# Reviewing side-chain swaps in a minibinder against a DUF218 protein

The target was a DUF218 domain-containing protein from Candidatus Nealsonbacteria, possibly a single domain of it: MLKKLKLLFECFFNWPFCCSIKPEGKVEDADVIIAPSFGQGKNDPGFSNVDIAGYIFIALMELKNLPLILQWEVESVYSSFLKGLEERPTLHTIKTHHQWWKYLDTYEMLSQAKQIMEQEGWSKPVLVAHSWHLWRAKRVLEKMGINPIIPSGLNIISFDSESTQWWTRNWLFWILREIPARLIHFKRGWI

The starting design was a 65-residue minibinder: MSEEKLRKLMAVLREAYKLAVKKGADKEKTLEEFFKVVKELFKNPNDKNIVEKAKKKMKEYLEKA

The site was a mostly helical surface of the target, with a hydrophobic stretch including Phe47, Val50, Tyr55, Phe57, Ile58, Val77, Phe81 and Ile156. The binder met it with helices 1 and 2, and its Arg14 and Lys27 formed salt bridges to the target's Asp51 and Asp44.

All structures and binding changes described here were computed, not measured. Each mutant carried one swap and was compared with the incumbent, the best design up to that point.

## Arg7 to Lys

In the binder's helix 1, Arg7 lay against the target's Ile156. With Lys there, predicted affinity decreased. The new side chain kept both the positive charge and the Ile156 contact, so the contacts did not explain the loss.

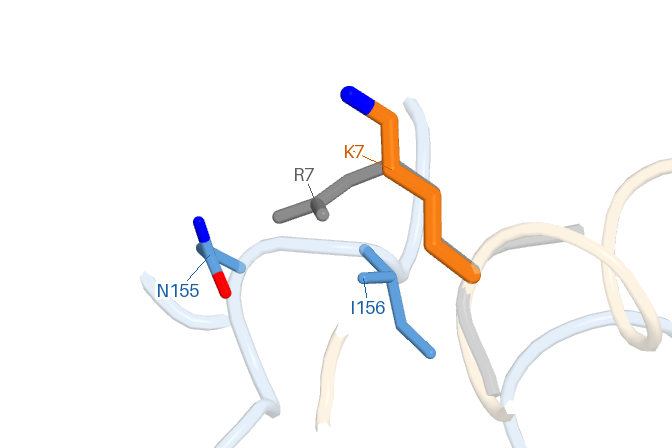
Arg7 to Lys near the target's Asn155 and Ile156, with the old side chain in gray, the new one in orange and target residues in blue. These views use one predicted model apiece and draw its polar contacts as dashes; the text goes by what most predictions agree on, which may be fewer bonds.

## Val21 to Lys

Val21, further along helix 1, had no lasting contact with the target. The Lys mutant was expected to be a stronger binder and became the incumbent. Lys21 formed salt bridges with the target's Asp44 and Glu162. A long, positively charged side chain probably suited these acidic loop residues, which the short, neutral valine could not engage.

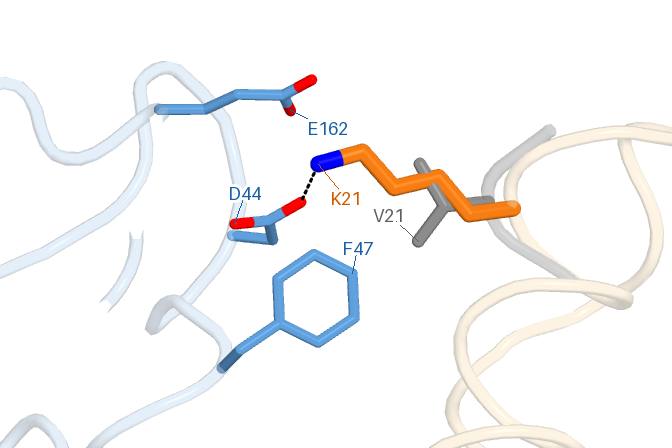
Val21 to Lys, with the target's Asp44, Phe47 and Glu162.

## Lys39 to Leu

Lys39 in helix 2 rested on the target's Leu85. The swap to Leu was predicted to be tolerated, with no real gain, and was not kept. Leu39 only grazed Leu85, so the extra hydrophobicity apparently found little surface to bury.

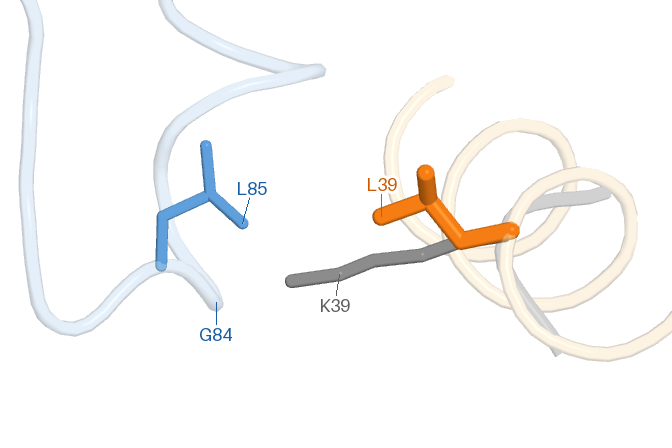
Lys39 to Leu beside the target's Gly84 and Leu85.

## Ala20 to Val

Ala20 in helix 1 did not consistently touch the target. With Val in its place, the modelled interface deteriorated sharply.

Val20 stayed clear of the target too, yet contacts shifted elsewhere. The binder's Tyr17 gained the target's Pro45, and Lys21 leaned on Asp44 and Phe47. Meanwhile, the binder's Lys27 lost its salt bridge to Asp44, Phe34 left Phe57, and Lys39 left Leu85. Valine is bulkier than alanine and less suited to helices, so it may have disturbed the binder's own packing.

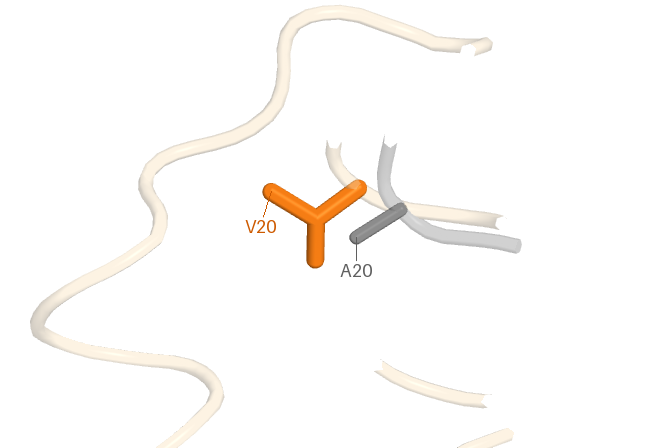
Ala20 to Val, with no target residue near enough to be drawn.

## Lys18 to Phe

Lys18 in helix 1 touched the target's Phe47. Introducing Phe left predicted affinity about the same, and Lys stayed. Phe18 touched the same ring, which suggested that lysine's hydrocarbon stem already served as well as an aromatic partner.

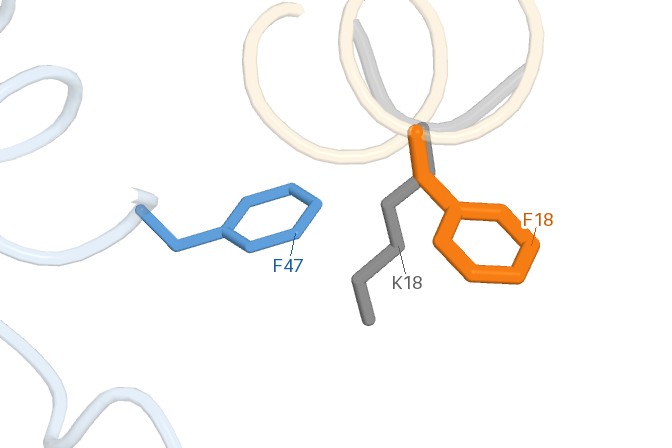
Lys18 to Phe next to the target's Phe47.

## Leu31 to Gln

Leu31 in helix 2 nestled against the target's Val77, Ser80 and Phe81. The Gln mutant was expected to be a much weaker binder.

Gln31 hydrogen-bonded to Ser80 and still touched Phe81, but lost Val77. The binder's Glu28 gained Ser80, while its Phe34 and Lys39 lost the target's Phe57 and Leu85. The hydrogen bond probably could not repay the cost of placing a polar amide in a largely nonpolar patch.

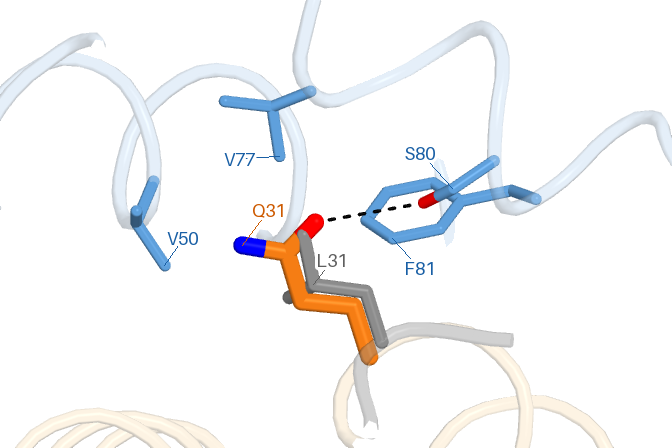
Leu31 to Gln among the target's Val50, Val77, Ser80 and Phe81.

## Leu9 to His

The binder's Leu9, in helix 1, sat against the target's Ile58. His was predicted to be highly damaging. It still reached Ile58, but the binder's Lys27 lost its salt bridge to Asp44 and Lys39 lost Leu85. A flat, polar ring may have fitted this hydrophobic spot poorly enough to shift the binder.

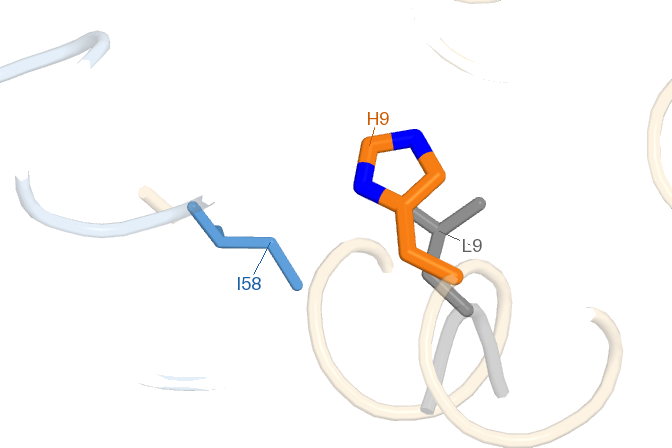
Leu9 to His beside the target's Ile58.

## Met10 to Trp

Met10 in helix 1 was surrounded by the target's Asp51, Gly54, Tyr55, Ile58 and Ile156. Predicted affinity decreased steeply with Trp. The complex could not be modelled reliably, leaving no new contacts to interpret. The large, rigid indole most likely exceeded the space available over Gly54.

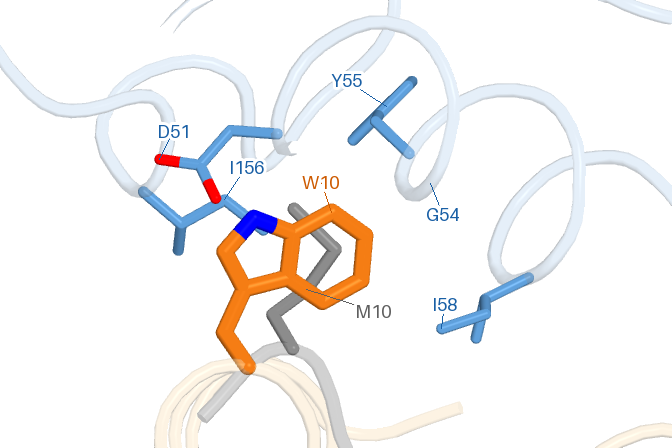
Met10 to Trp, with the target's Asp51, Gly54, Tyr55, Ile58 and Ile156.

## Arg14 to Tyr

Arg14 in helix 1 formed a salt bridge with the target's Asp51 and a hydrogen bond to the backbone of Ile156. The modelled interface deteriorated greatly on swapping it for Tyr.

Tyr14 lay against Phe47 and made neither polar interaction. The binder's Lys27 gained a packing contact with Asp44, but Met10 lost Tyr55 and Ile58, and Phe34 lost Phe57. Arginine, which offers charge and hydrogen-bond donors together, seemed to anchor the surrounding hydrophobic contacts.

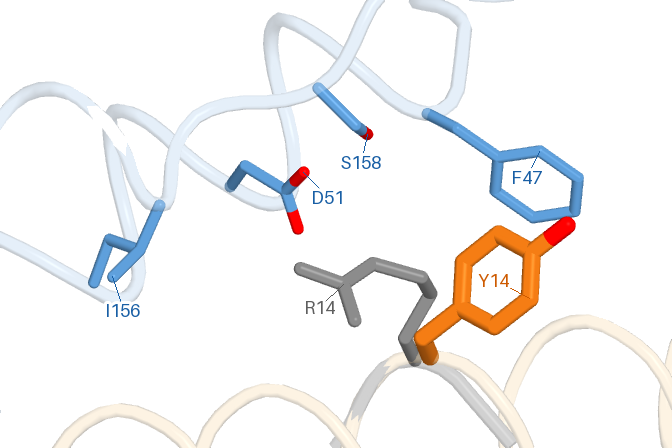
Arg14 to Tyr, with the target's Phe47, Asp51, Ile156 and Ser158.

## Glu32 to Met

Glu32 in helix 2 lay alongside the target's Lys83. Met was predicted to be tolerated, but offered no advantage over the incumbent. It touched Ser80 as well as Lys83, and that added contact may have merely offset the loss of a negative charge near the lysine.

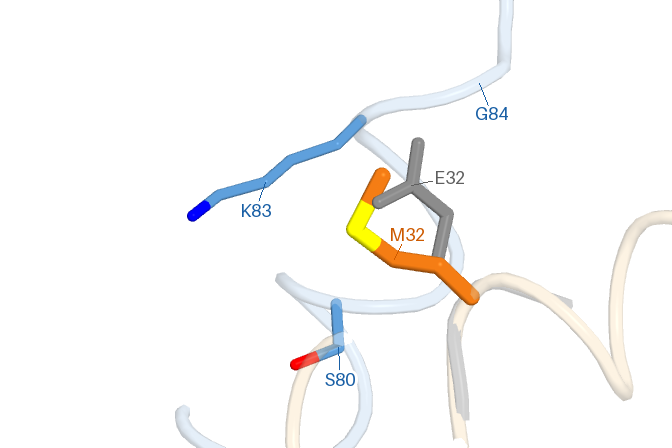
Glu32 to Met near the target's Ser80, Lys83 and Gly84.

## Leu31 to Tyr

This swap put Tyr in place of the leucine facing the target's Val77, Ser80 and Phe81. The mutant was expected to be a weaker binder.

Tyr31 kept those partners and added Val50. The binder's Tyr17 also gained a hydrogen bond to Asp44, and Lys27 a packing contact with it. These additions did not account for the decline, though the ring may have been too bulky for a space that suited leucine.

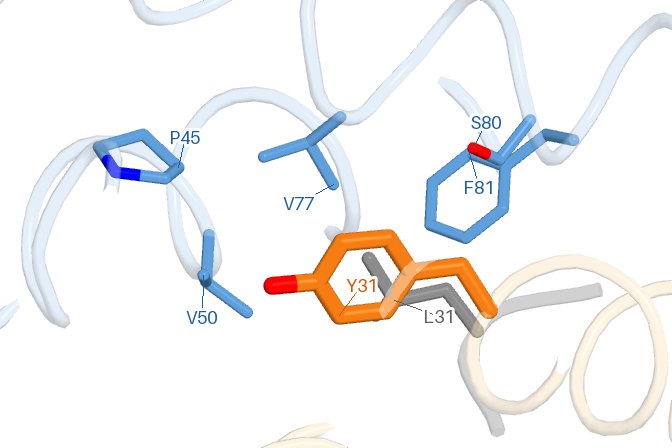
Leu31 to Tyr among the target's Pro45, Val50, Val77, Ser80 and Phe81.

## Phe35 to Tyr

Phe35 in helix 2 contacted the target's Phe57, Phe81 and Leu85. The swap to Tyr was predicted to be advantageous, and this mutant, which also carried Lys21, became the incumbent.

Tyr35 had the same partners. Elsewhere, the binder's Leu13 gained Phe81 and Lys27 settled against Asp44, while Lys39 lost Leu85. No hydrogen bond to the target appeared for the new hydroxyl, so the benefit may have come from a subtle reseating that preserved the aromatic packing.

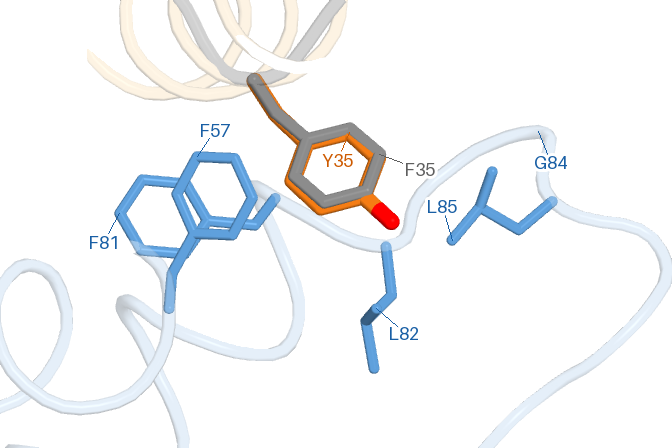
Phe35 to Tyr, with the target's Phe57, Phe81, Leu82, Gly84 and Leu85.

## Leu31 to Phe

Leu31, still against the target's Val77, Ser80 and Phe81, was swapped for Phe, now with Tyr35 one turn away. Predicted affinity decreased sharply.

Like Tyr31, Phe31 added Val50 and came with a hydrogen bond from the binder's Tyr17 to Asp44. Both rings and the polar Gln had fallen short of leucine, suggesting that shape mattered here as well as hydrophobicity. The contacts did not show why Phe cost more than Tyr, and the two were tested on different incumbents.

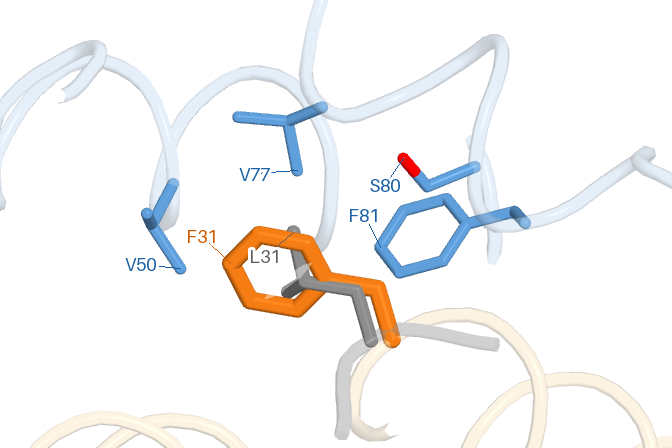
Leu31 to Phe among the target's Val50, Val77, Ser80 and Phe81.

## Phe42 to Glu

Phe42 in helix 2 leaned on the target's Glu62. With Glu, the modelled interface deteriorated.

Glu42 touched Met61 instead. The binder's Glu32 gained Ser80 and a salt bridge to Lys83, and Tyr35 gained Gly84, while Lys27 lost its packing with Asp44. Removing the ring and placing a negative charge near Glu62 probably outweighed those gains.

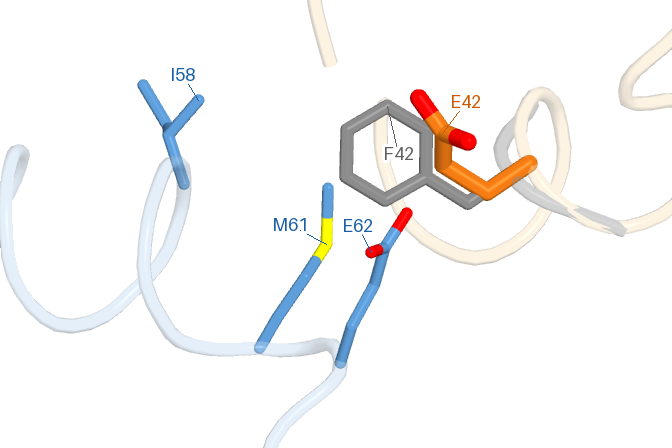
Phe42 to Glu near the target's Ile58, Met61 and Glu62.

## Met10 to Val

Met10, which spanned the target's Asp51, Gly54, Tyr55, Ile58 and Ile156, was shortened to Val. Predicted affinity was essentially unchanged, and the incumbent stood.

Val10 retained only Asp51 and Ile156. The binder's Arg14 lost its hydrogen bond to the Ile156 backbone and Lys27 its packing with Asp44, but Lys21 gained Phe47, and Glu32 gained Ser80 and a salt bridge to Lys83. These changes may have balanced out. Together with Trp, the result suggested that this position accepted a smaller side chain more readily than a larger one.

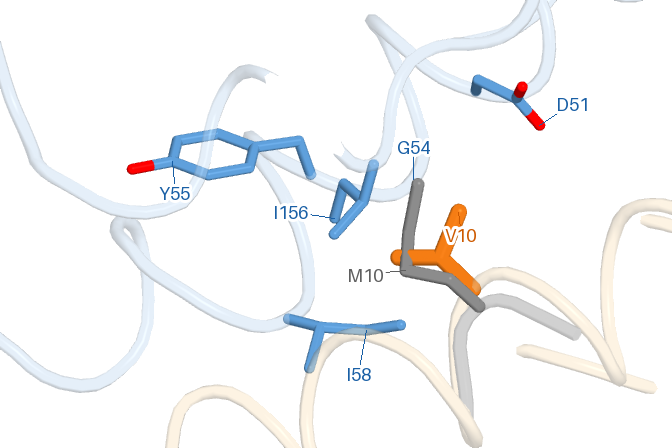
Met10 to Val, with the target's Asp51, Gly54, Tyr55, Ile58 and Ile156.

## The resulting design

The best design combined Val21 to Lys with Phe35 to Tyr. Its interface was modelled with confidence, and it was expected to be a stronger binder than the starting design.

Its sequence was: MSEEKLRKLMAVLREAYKLAKKKGADKEKTLEEFYKVVKELFKNPNDKNIVEKAKKKMKEYLEKA

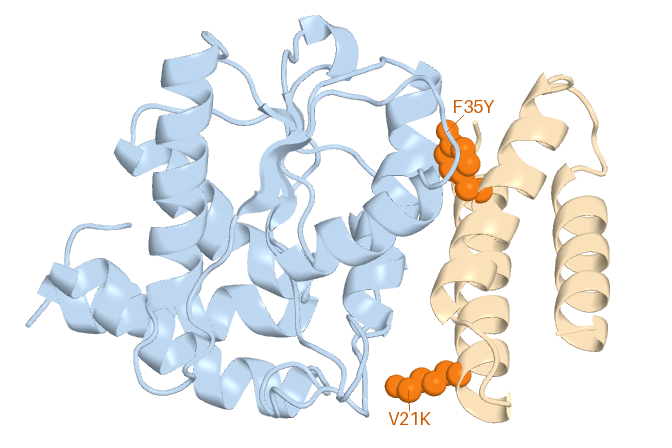
The whole complex, with the target in pale blue, the binder in pale orange and the swapped side chains, Lys21 and Tyr35, as orange spheres.

## What this target wanted from a binder

The predictions favored a closely fitted hydrophobic core. Binder position 31 did best with Leu against the target's Val77 and Phe81, and position 9 with Leu against Ile58. Position 35 preferred Tyr to Phe beside Phe57, Phe81 and Leu85, while position 10 accepted Met or Val. The binder's Leu6, Leu13, Tyr17, Phe34 and Val38 also lined the interface but were never varied.

Around that core, the predictions favored positive charge facing the target's acids: Arg14 at Asp51, and Lys21 at Asp44 and Glu162. They also supported keeping the binder's Arg7, Ala20 and Phe42. Hydrophobic swaps at positions 18, 32 and 39 brought no predicted benefit.

The changes to avoid, on these predictions, were Trp at 10, aromatic rings at 31, polar side chains at 9 or 31, the loss of Arg14, added bulk at 20, and an acid at 42 near the target's Glu62.